Scientist: How does a small helical binder hold a surface where greasy side chains lie among charged ones, and covering a polar group means taking away its water? The target is a HicB family protein from Bacillota, and the binder has 63 residues.

Target sequence: MKVMYPALFEKEDSRYNVTFPDLPEAITCGDTLEQAIEMAKECLGLCLDVRKENKEEIPVMSDPSRINCANGTFVMMIEFDSIDFNKRYNKKAIRKNVTIPAWLNELAEEKNVNFSNVLQNALMKKLNI

Starting binder: SQVKPIVRHFARRMSEEDQEEVFAYLDAGGDDNIDALLRFLEQFRDKYPKSYEALKRVLERMQ

Predicted starting complex, target first:
Amino acid sequence: MKVMYPALFEKEDSRYNVTFPDLPEAITCGDTLEQAIEMAKECLGLCLDVRKENKEEIPVMSDPSRINCANGTFVMMIEFDSIDFNKRYNKKAIRKNVTIPAWLNELAEEKNVNFSNVLQNALMKKLNI
Amino acid sequence: SQVKPIVRHFARRMSEEDQEEVFAYLDAGGDDNIDALLRFLEQFRDKYPKSYEALKRVLERMQ
């Protein structure tokens, strides 16, 4: 799932403060623009996860063209991608028992195949992610 | 629960020394009781007012 929210960036003493008009609790910062953008993505995802866990409504994004930017501030659209977020921050692994043909297993072992890696890649391809 | 990742996210603005203190508290199980965690974090209110307020808002939503 991909959603976007406008974020207000304010440069202050060579740092960037970031707020989200639609998510008042989502406040963060970075020492560079690149870092501030990464921090904003993480902050957005964490705050959305908390709202989902609490069964709170996820707001529809505000129209970025209607957001007033004070002198020295600017708006950037920050994307939250639940797949990307989970890949980075949800490292829990689950064991699955599977059965494959013996001839296939023998060949895979001869080539030192990482079964977990192959399975994960195949699942991601099947799910188109 | 997302308490540890949330606290770590907001602590990144703190000095290295203060980050180590916060992370040690979390690693010792300090995230088990949100009220206790908030009391622990009050020591940082004056030094990091923006981080403290943001963290408080998010943690209170998790109660």

Colleague: It has to balance nonpolar packing against polar pairing. All structures and binding outcomes here are computed, not measured.

Scientist: Would p.Arg12Pro, in helix 1, strengthen the binder's grip?

Colleague: No, the predicted grip weakens. Binder Arg12 lies against target Met39 and forms a salt bridge with target Glu42, whereas the proline variant has no reliable placement. Proline removes the charge and tends to disrupt helices, and either could matter.

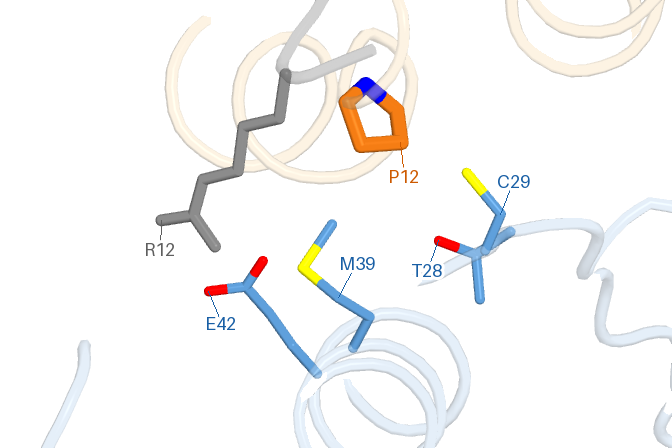
Binder p.Arg12Pro overlaid on the earlier pose near target Met39 and Glu42, with the old side chain gray, the new one orange and target residues blue. Here and below, any dashes link polar atoms that lie close in one sampled model; some don't hold up in repeat predictions, and the text doesn't count them.

Scientist: Tell me what p.Ile6Glu does to affinity.

Colleague: It leaves predicted affinity about unchanged. Either side chain at this helix 1 position rests against target Leu46. Small contacts come and go elsewhere, and the starting design stays.

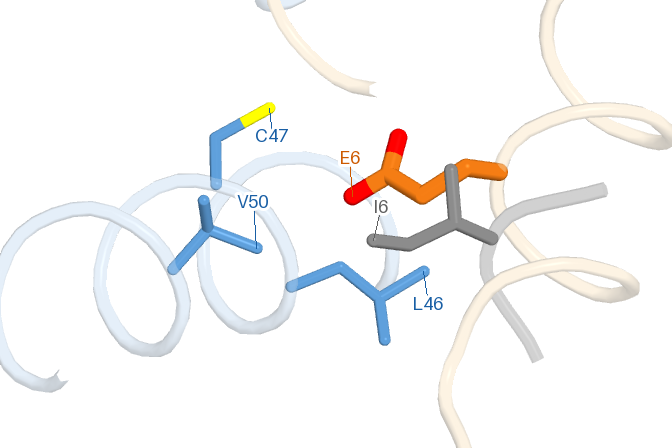
Binder p.Ile6Glu beside target Leu46, Cys47 and Val50.

Scientist: Predict the consequence of p.Ala54Tyr for target engagement.

Colleague: Probably weaker engagement. Binder Ala54, in helix 4, sits against target Ile27. With tyrosine no dependable arrangement emerges, which suggests too little room for a ring.

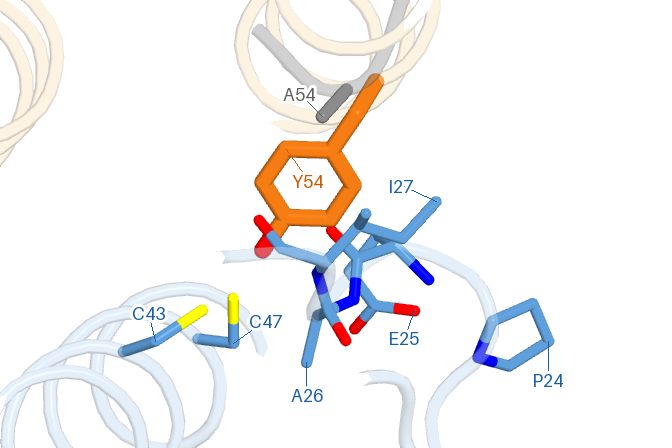
Binder p.Ala54Tyr overlaid on the earlier pose near target Glu25, Ala26 and Ile27.

Scientist: Does p.Arg13Met leave binding intact?

Colleague: Yes, and it improves predicted binding. In helix 1, binder Arg13 touches target Cys29 and hydrogen-bonds to target Asn17, but sits near the positive charge of target Arg15. Methionine nestles against target Cys29, Gly30 and Met39, plausibly trading repulsion for nonpolar packing. This becomes the best design so far.

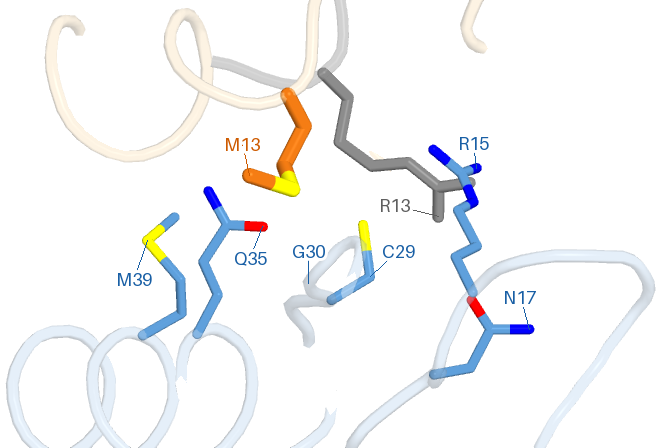
Binder p.Arg13Met among target Arg15, Asn17, Cys29, Gly30 and Met39.

Scientist: Would adding p.His9Leu make that design bind more weakly or more strongly?

Colleague: More weakly, by prediction. Binder His9, in helix 1, hydrogen-bonds to target Thr28 and Glu42 while touching target Met39, Glu42, Cys43 and Leu46. Leucine cannot make those bonds and keeps only the Cys43 contact.

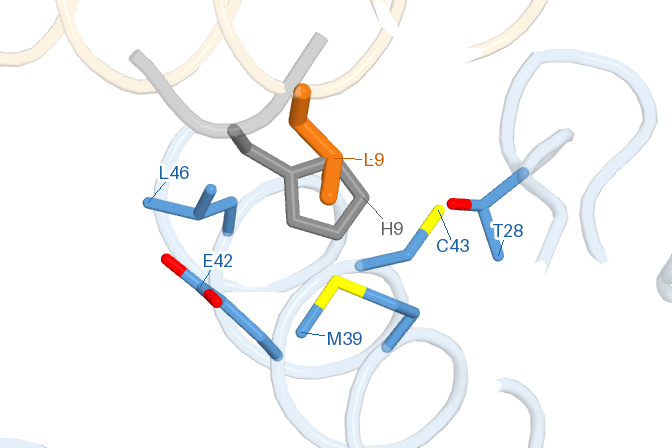
Binder p.His9Leu with target Thr28, Glu42 and Cys43.

Scientist: Would p.His9Tyr + p.Arg57Trp strengthen the grip?

Colleague: No, the modelled grip is far weaker. Beforehand, binder His9 has its hydrogen bonds, and binder Arg57 in helix 4 bonds to the backbone of target Pro24. Afterwards the binder cannot be placed with confidence, and neither substitution can be blamed separately.

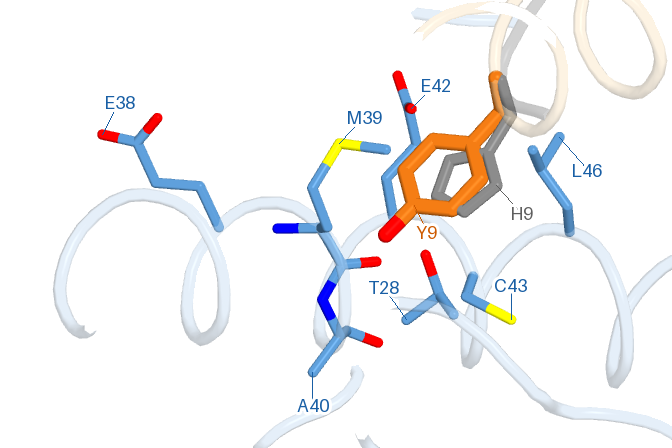
Binder p.His9Tyr overlaid on the earlier pose near target Thr28, Met39 and Glu42.

Scientist: What does p.Val58Leu do to affinity?

Colleague: It lowers predicted affinity sharply. Binder Val58, in helix 4, leans on target Glu25, while the leucine variant finds no convincing fit. Leucine is only a carbon larger and branches differently, so the space may be tightly shaped.

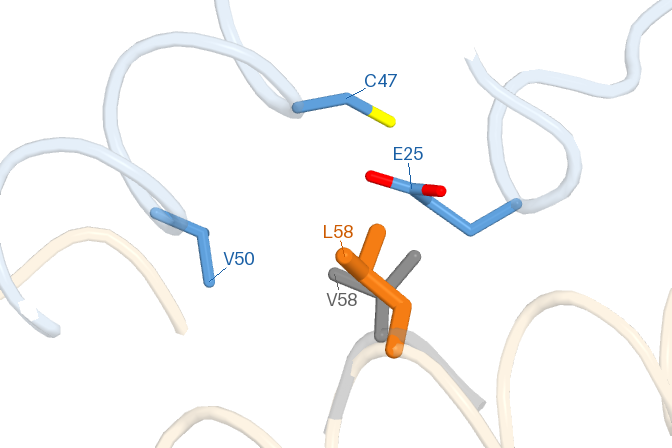
Binder p.Val58Leu overlaid on the earlier pose near target Glu25, Cys47 and Val50.

Scientist: What do you predict for engagement with p.Ala54Leu + p.Arg57Gly?

Colleague: Probably weaker engagement. Binder Leu54 still meets target Ile27, but binder Gly57 loses the bond to target Pro24, and binder Val58 parts from target Glu25. Leucine's bulk, the missing arginine or glycine's flexibility could each contribute.

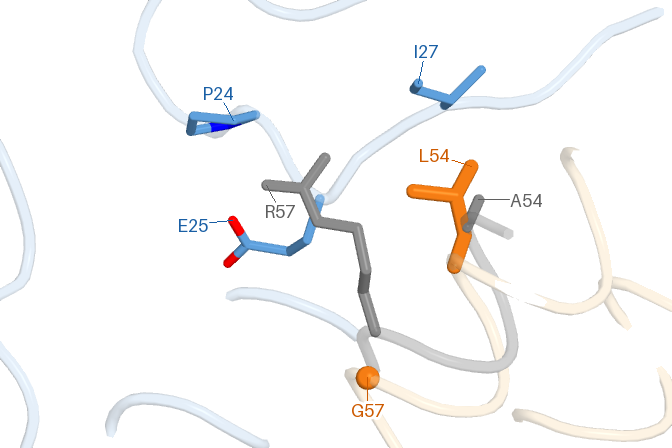
Binder p.Ala54Leu + p.Arg57Gly with target Pro24, Glu25 and Ile27.

Scientist: Does p.His9Ala leave binding intact?

Colleague: No, it severely impairs computed binding, and no trustworthy pose remains. A methyl group presumably cannot replace histidine's packing or its bonds to target Thr28 and Glu42.

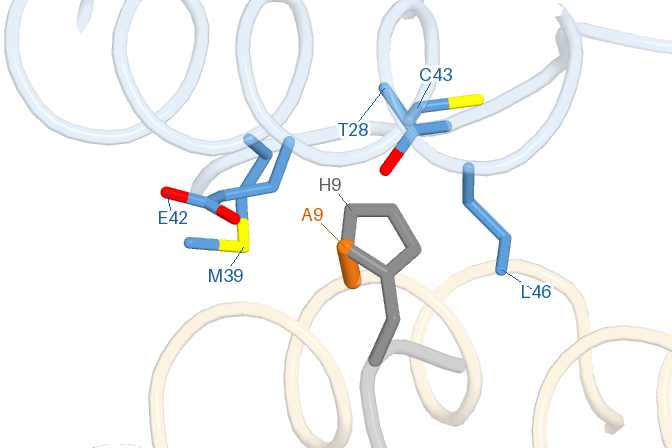
Binder p.His9Ala facing target Thr28, Glu42 and Leu46.

Scientist: Would p.Met13Gly bind more weakly than the best design so far, or more strongly?

Colleague: Weaker binding is expected. Binder Met13 covers target Cys29, Gly30 and Met39, whereas glycine merely grazes target Arg15. Methionine thus seems to offer more than the absence of a charge, perhaps both packing and helix stability.

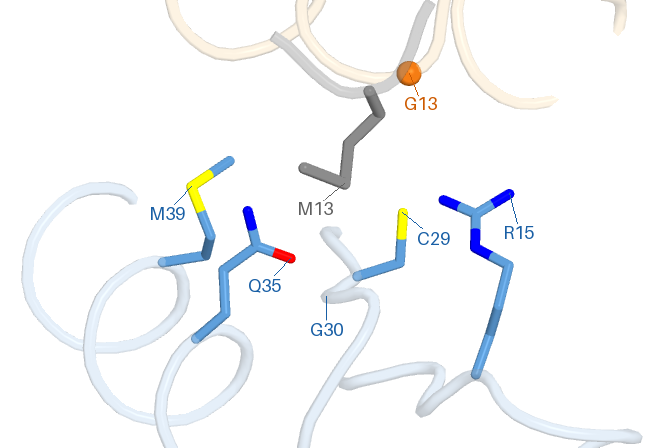
Binder p.Met13Gly near target Arg15, Cys29, Gly30 and Met39.

Scientist: Would p.His9Tyr + p.Ala54Lys tighten the grip?

Colleague: No, the predicted grip is much weaker. In place of binder His9's network and binder Ala54's contact with target Ile27, there is no credible docking. Both side chains grow and might crowd the interface, but their effects are not separated.

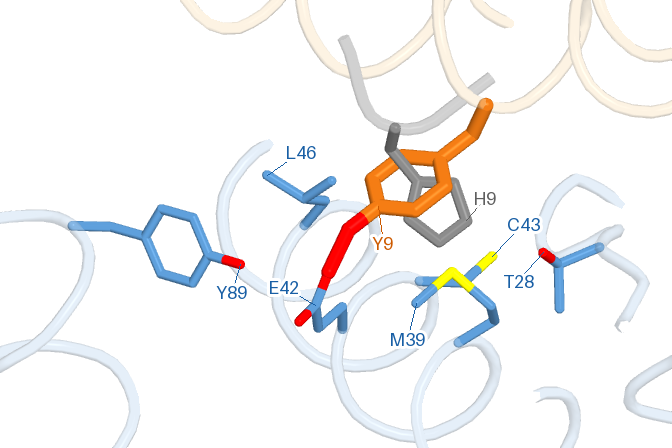
Binder p.His9Tyr with target Thr28, Glu42, Leu46 and Tyr89.

Scientist: Tell me what p.Arg61Tyr does to affinity.

Colleague: It lowers computed affinity. Binder Arg61, in helix 4, forms salt bridges with target Glu25 and Glu56, although it lies near target Arg51. Tyrosine touches all three and hydrogen-bonds to Arg51 and Glu56. Those contacts look reasonable and do not by themselves explain the loss.

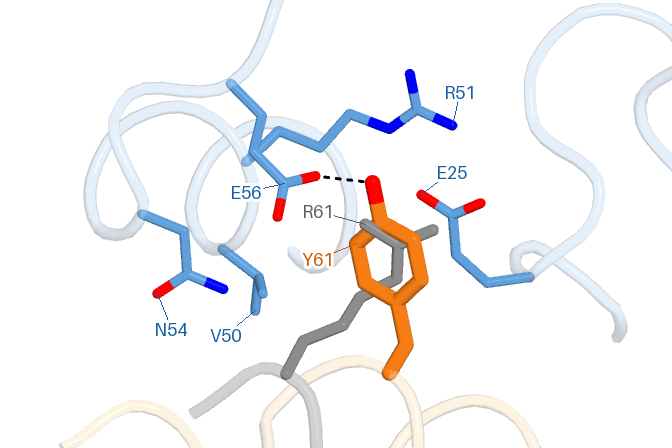
Binder p.Arg61Tyr among target Glu25, Arg51 and Glu56.

Scientist: Predict the consequence of p.Phe10Tyr for engagement.

Colleague: Probably stronger engagement. Binder Phe10, in helix 1, only brushes target Ile27. Tyrosine hydrogen-bonds to the backbone of target Glu25, so its added hydroxyl likely anchors the ring. Binder Met13 also gains contact with target Ile27, and binder Val58 with target Val50. The substitution is carried forward alongside p.Arg13Met.

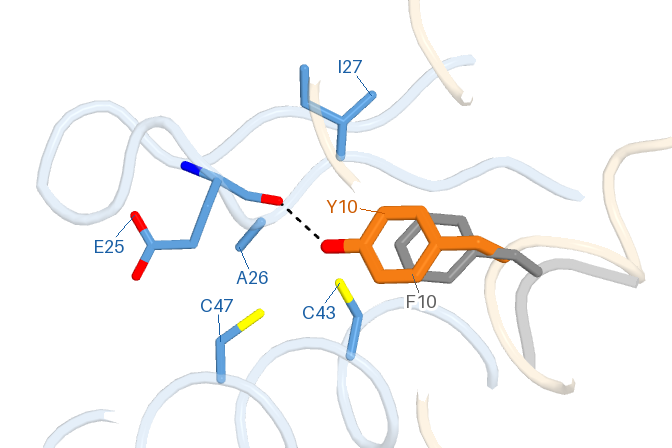
Binder p.Phe10Tyr beside target Glu25, Ala26 and Ile27.

Scientist: Does p.Arg57Met leave binding intact?

Colleague: Yes, and modelled binding improves. In the best design so far, binder Arg57 rests against target Glu25. Methionine keeps that contact and also lies on target Pro24, whose nonpolar ring plausibly suits a flexible, greasy partner. This substitution is kept too.

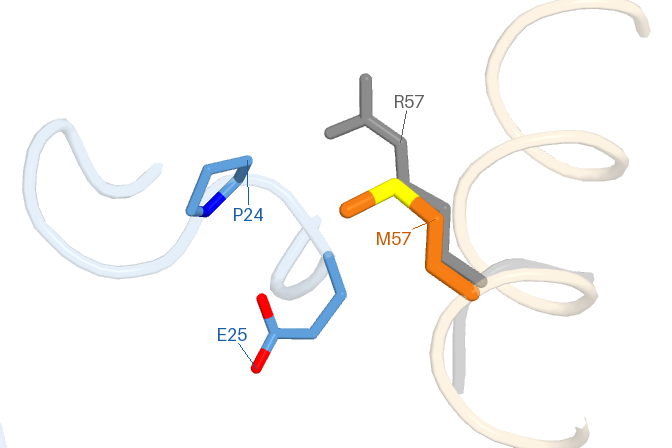
Binder p.Arg57Met against target Pro24 and Glu25.

Scientist: Would p.Arg61Val bind more weakly than that design, or more strongly?

Colleague: Probably neither, as the predictions are roughly equal. Valine gives up the salt bridges to target Glu25 and Glu56 but touches target Val50, Asn54 and Glu56. Escaping repulsion from target Arg51 may compensate. Since tyrosine is also uncharged yet fares worse, shape may matter as well. Binder Arg61 stays.

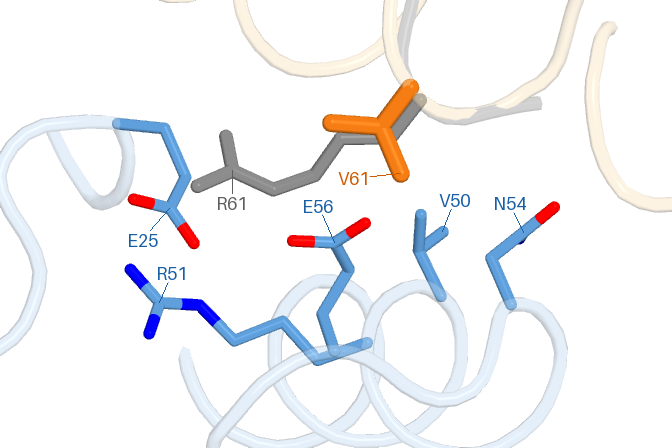
Binder p.Arg61Val near target Val50, Arg51, Asn54 and Glu56.

Scientist: Would p.Ile6Phe + p.Met13Asp strengthen the grip?

Colleague: No, it greatly weakens the predicted grip. Binder Phe6 extends the contact with target Leu46 to Cys47 and Val50. Binder Asp13 forms a salt bridge with target Arg15 but loses methionine's packing against target Ile27, Thr28 and Cys29. The hydrogen bond from binder Tyr10 also shifts along the target backbone, from Glu25 to Ile27. Lost packing is a plausible cause, though neither substitution is isolated.

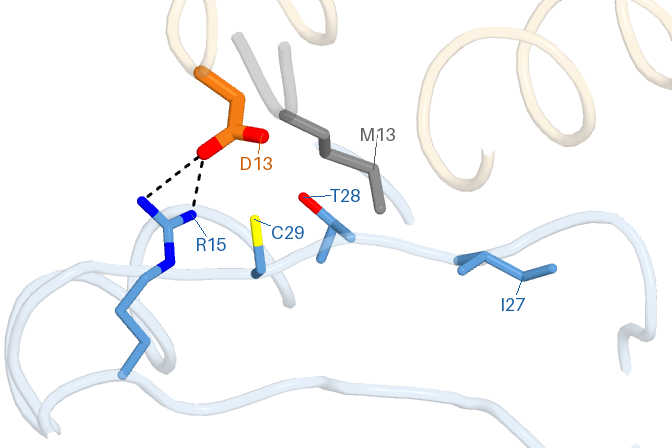
Binder p.Met13Asp with target Arg15, Ile27, Thr28 and Cys29.

Scientist: What does p.Arg8Glu + p.Ser51Val do to affinity?

Colleague: It raises predicted affinity, and both substitutions are kept. Binder position 8, in helix 1, makes no lasting target contact with either side chain. In helix 4, binder Ser51 has none either, and valine just skims target Ile27. Binder Tyr10 gains packing against that isoleucine, while binder His9 loses its packing against target Thr28. These small shifts leave the gain largely unexplained.

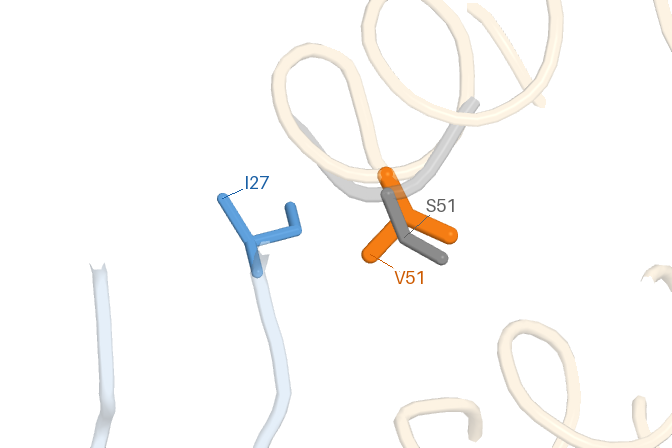
Binder p.Ser51Val near target Ile27.

Scientist: Which design is best overall?

Colleague: The one carrying p.Arg8Glu + p.Phe10Tyr + p.Arg13Met + p.Ser51Val + p.Arg57Met. It is predicted to bind far better than the start, with a confidently modelled interface.

Its sequence: SQVKPIVEHYARMMSEEDQEEVFAYLDAGGDDNIDALLRFLEQFRDKYPKVYEALKMVLERMQ

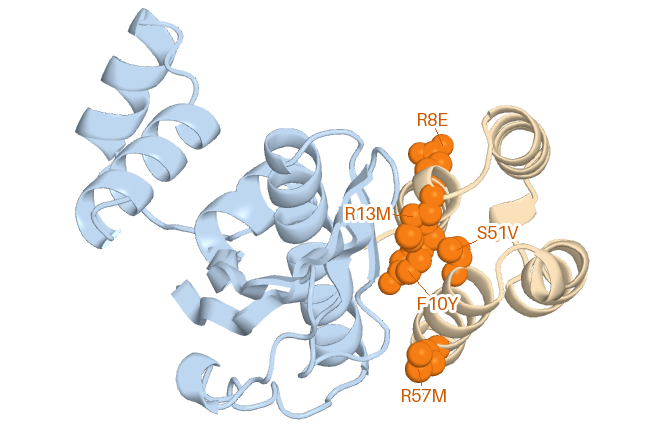
The whole final complex, with the target pale blue, the binder pale orange and side chains that differ from the start as orange spheres.

Scientist: So what does this target want from a binder?

Colleague: On binder helix 1, the predictions favor His9 bonding to target Thr28 and Glu42, Tyr10 reaching the backbone of target Glu25, and nonpolar Met13 along the target strand from Ile27 to Cys29. Binder Arg12 adds a salt bridge to target Glu42.

On binder helix 4, they favor small Ala54 against target Ile27, Met57 over target Pro24 and Glu25, and compact Val58 against target Glu25 and Val50. Binder Met62 also touches that valine, though no substitution probes it. Binder position 61 accepts arginine or valine, position 6 tolerates glutamate, and Glu8 and Val51 are supported only as a pair.

They argue against replacing binder His9, enlarging Ala54 or Val58, or placing proline at 12, glycine at 13 or tyrosine at 61. Extra contacts alone are a poor guide here: the predictions favor side chains that fit the available space and preserve the hydrogen bonds from binder His9 and Tyr10.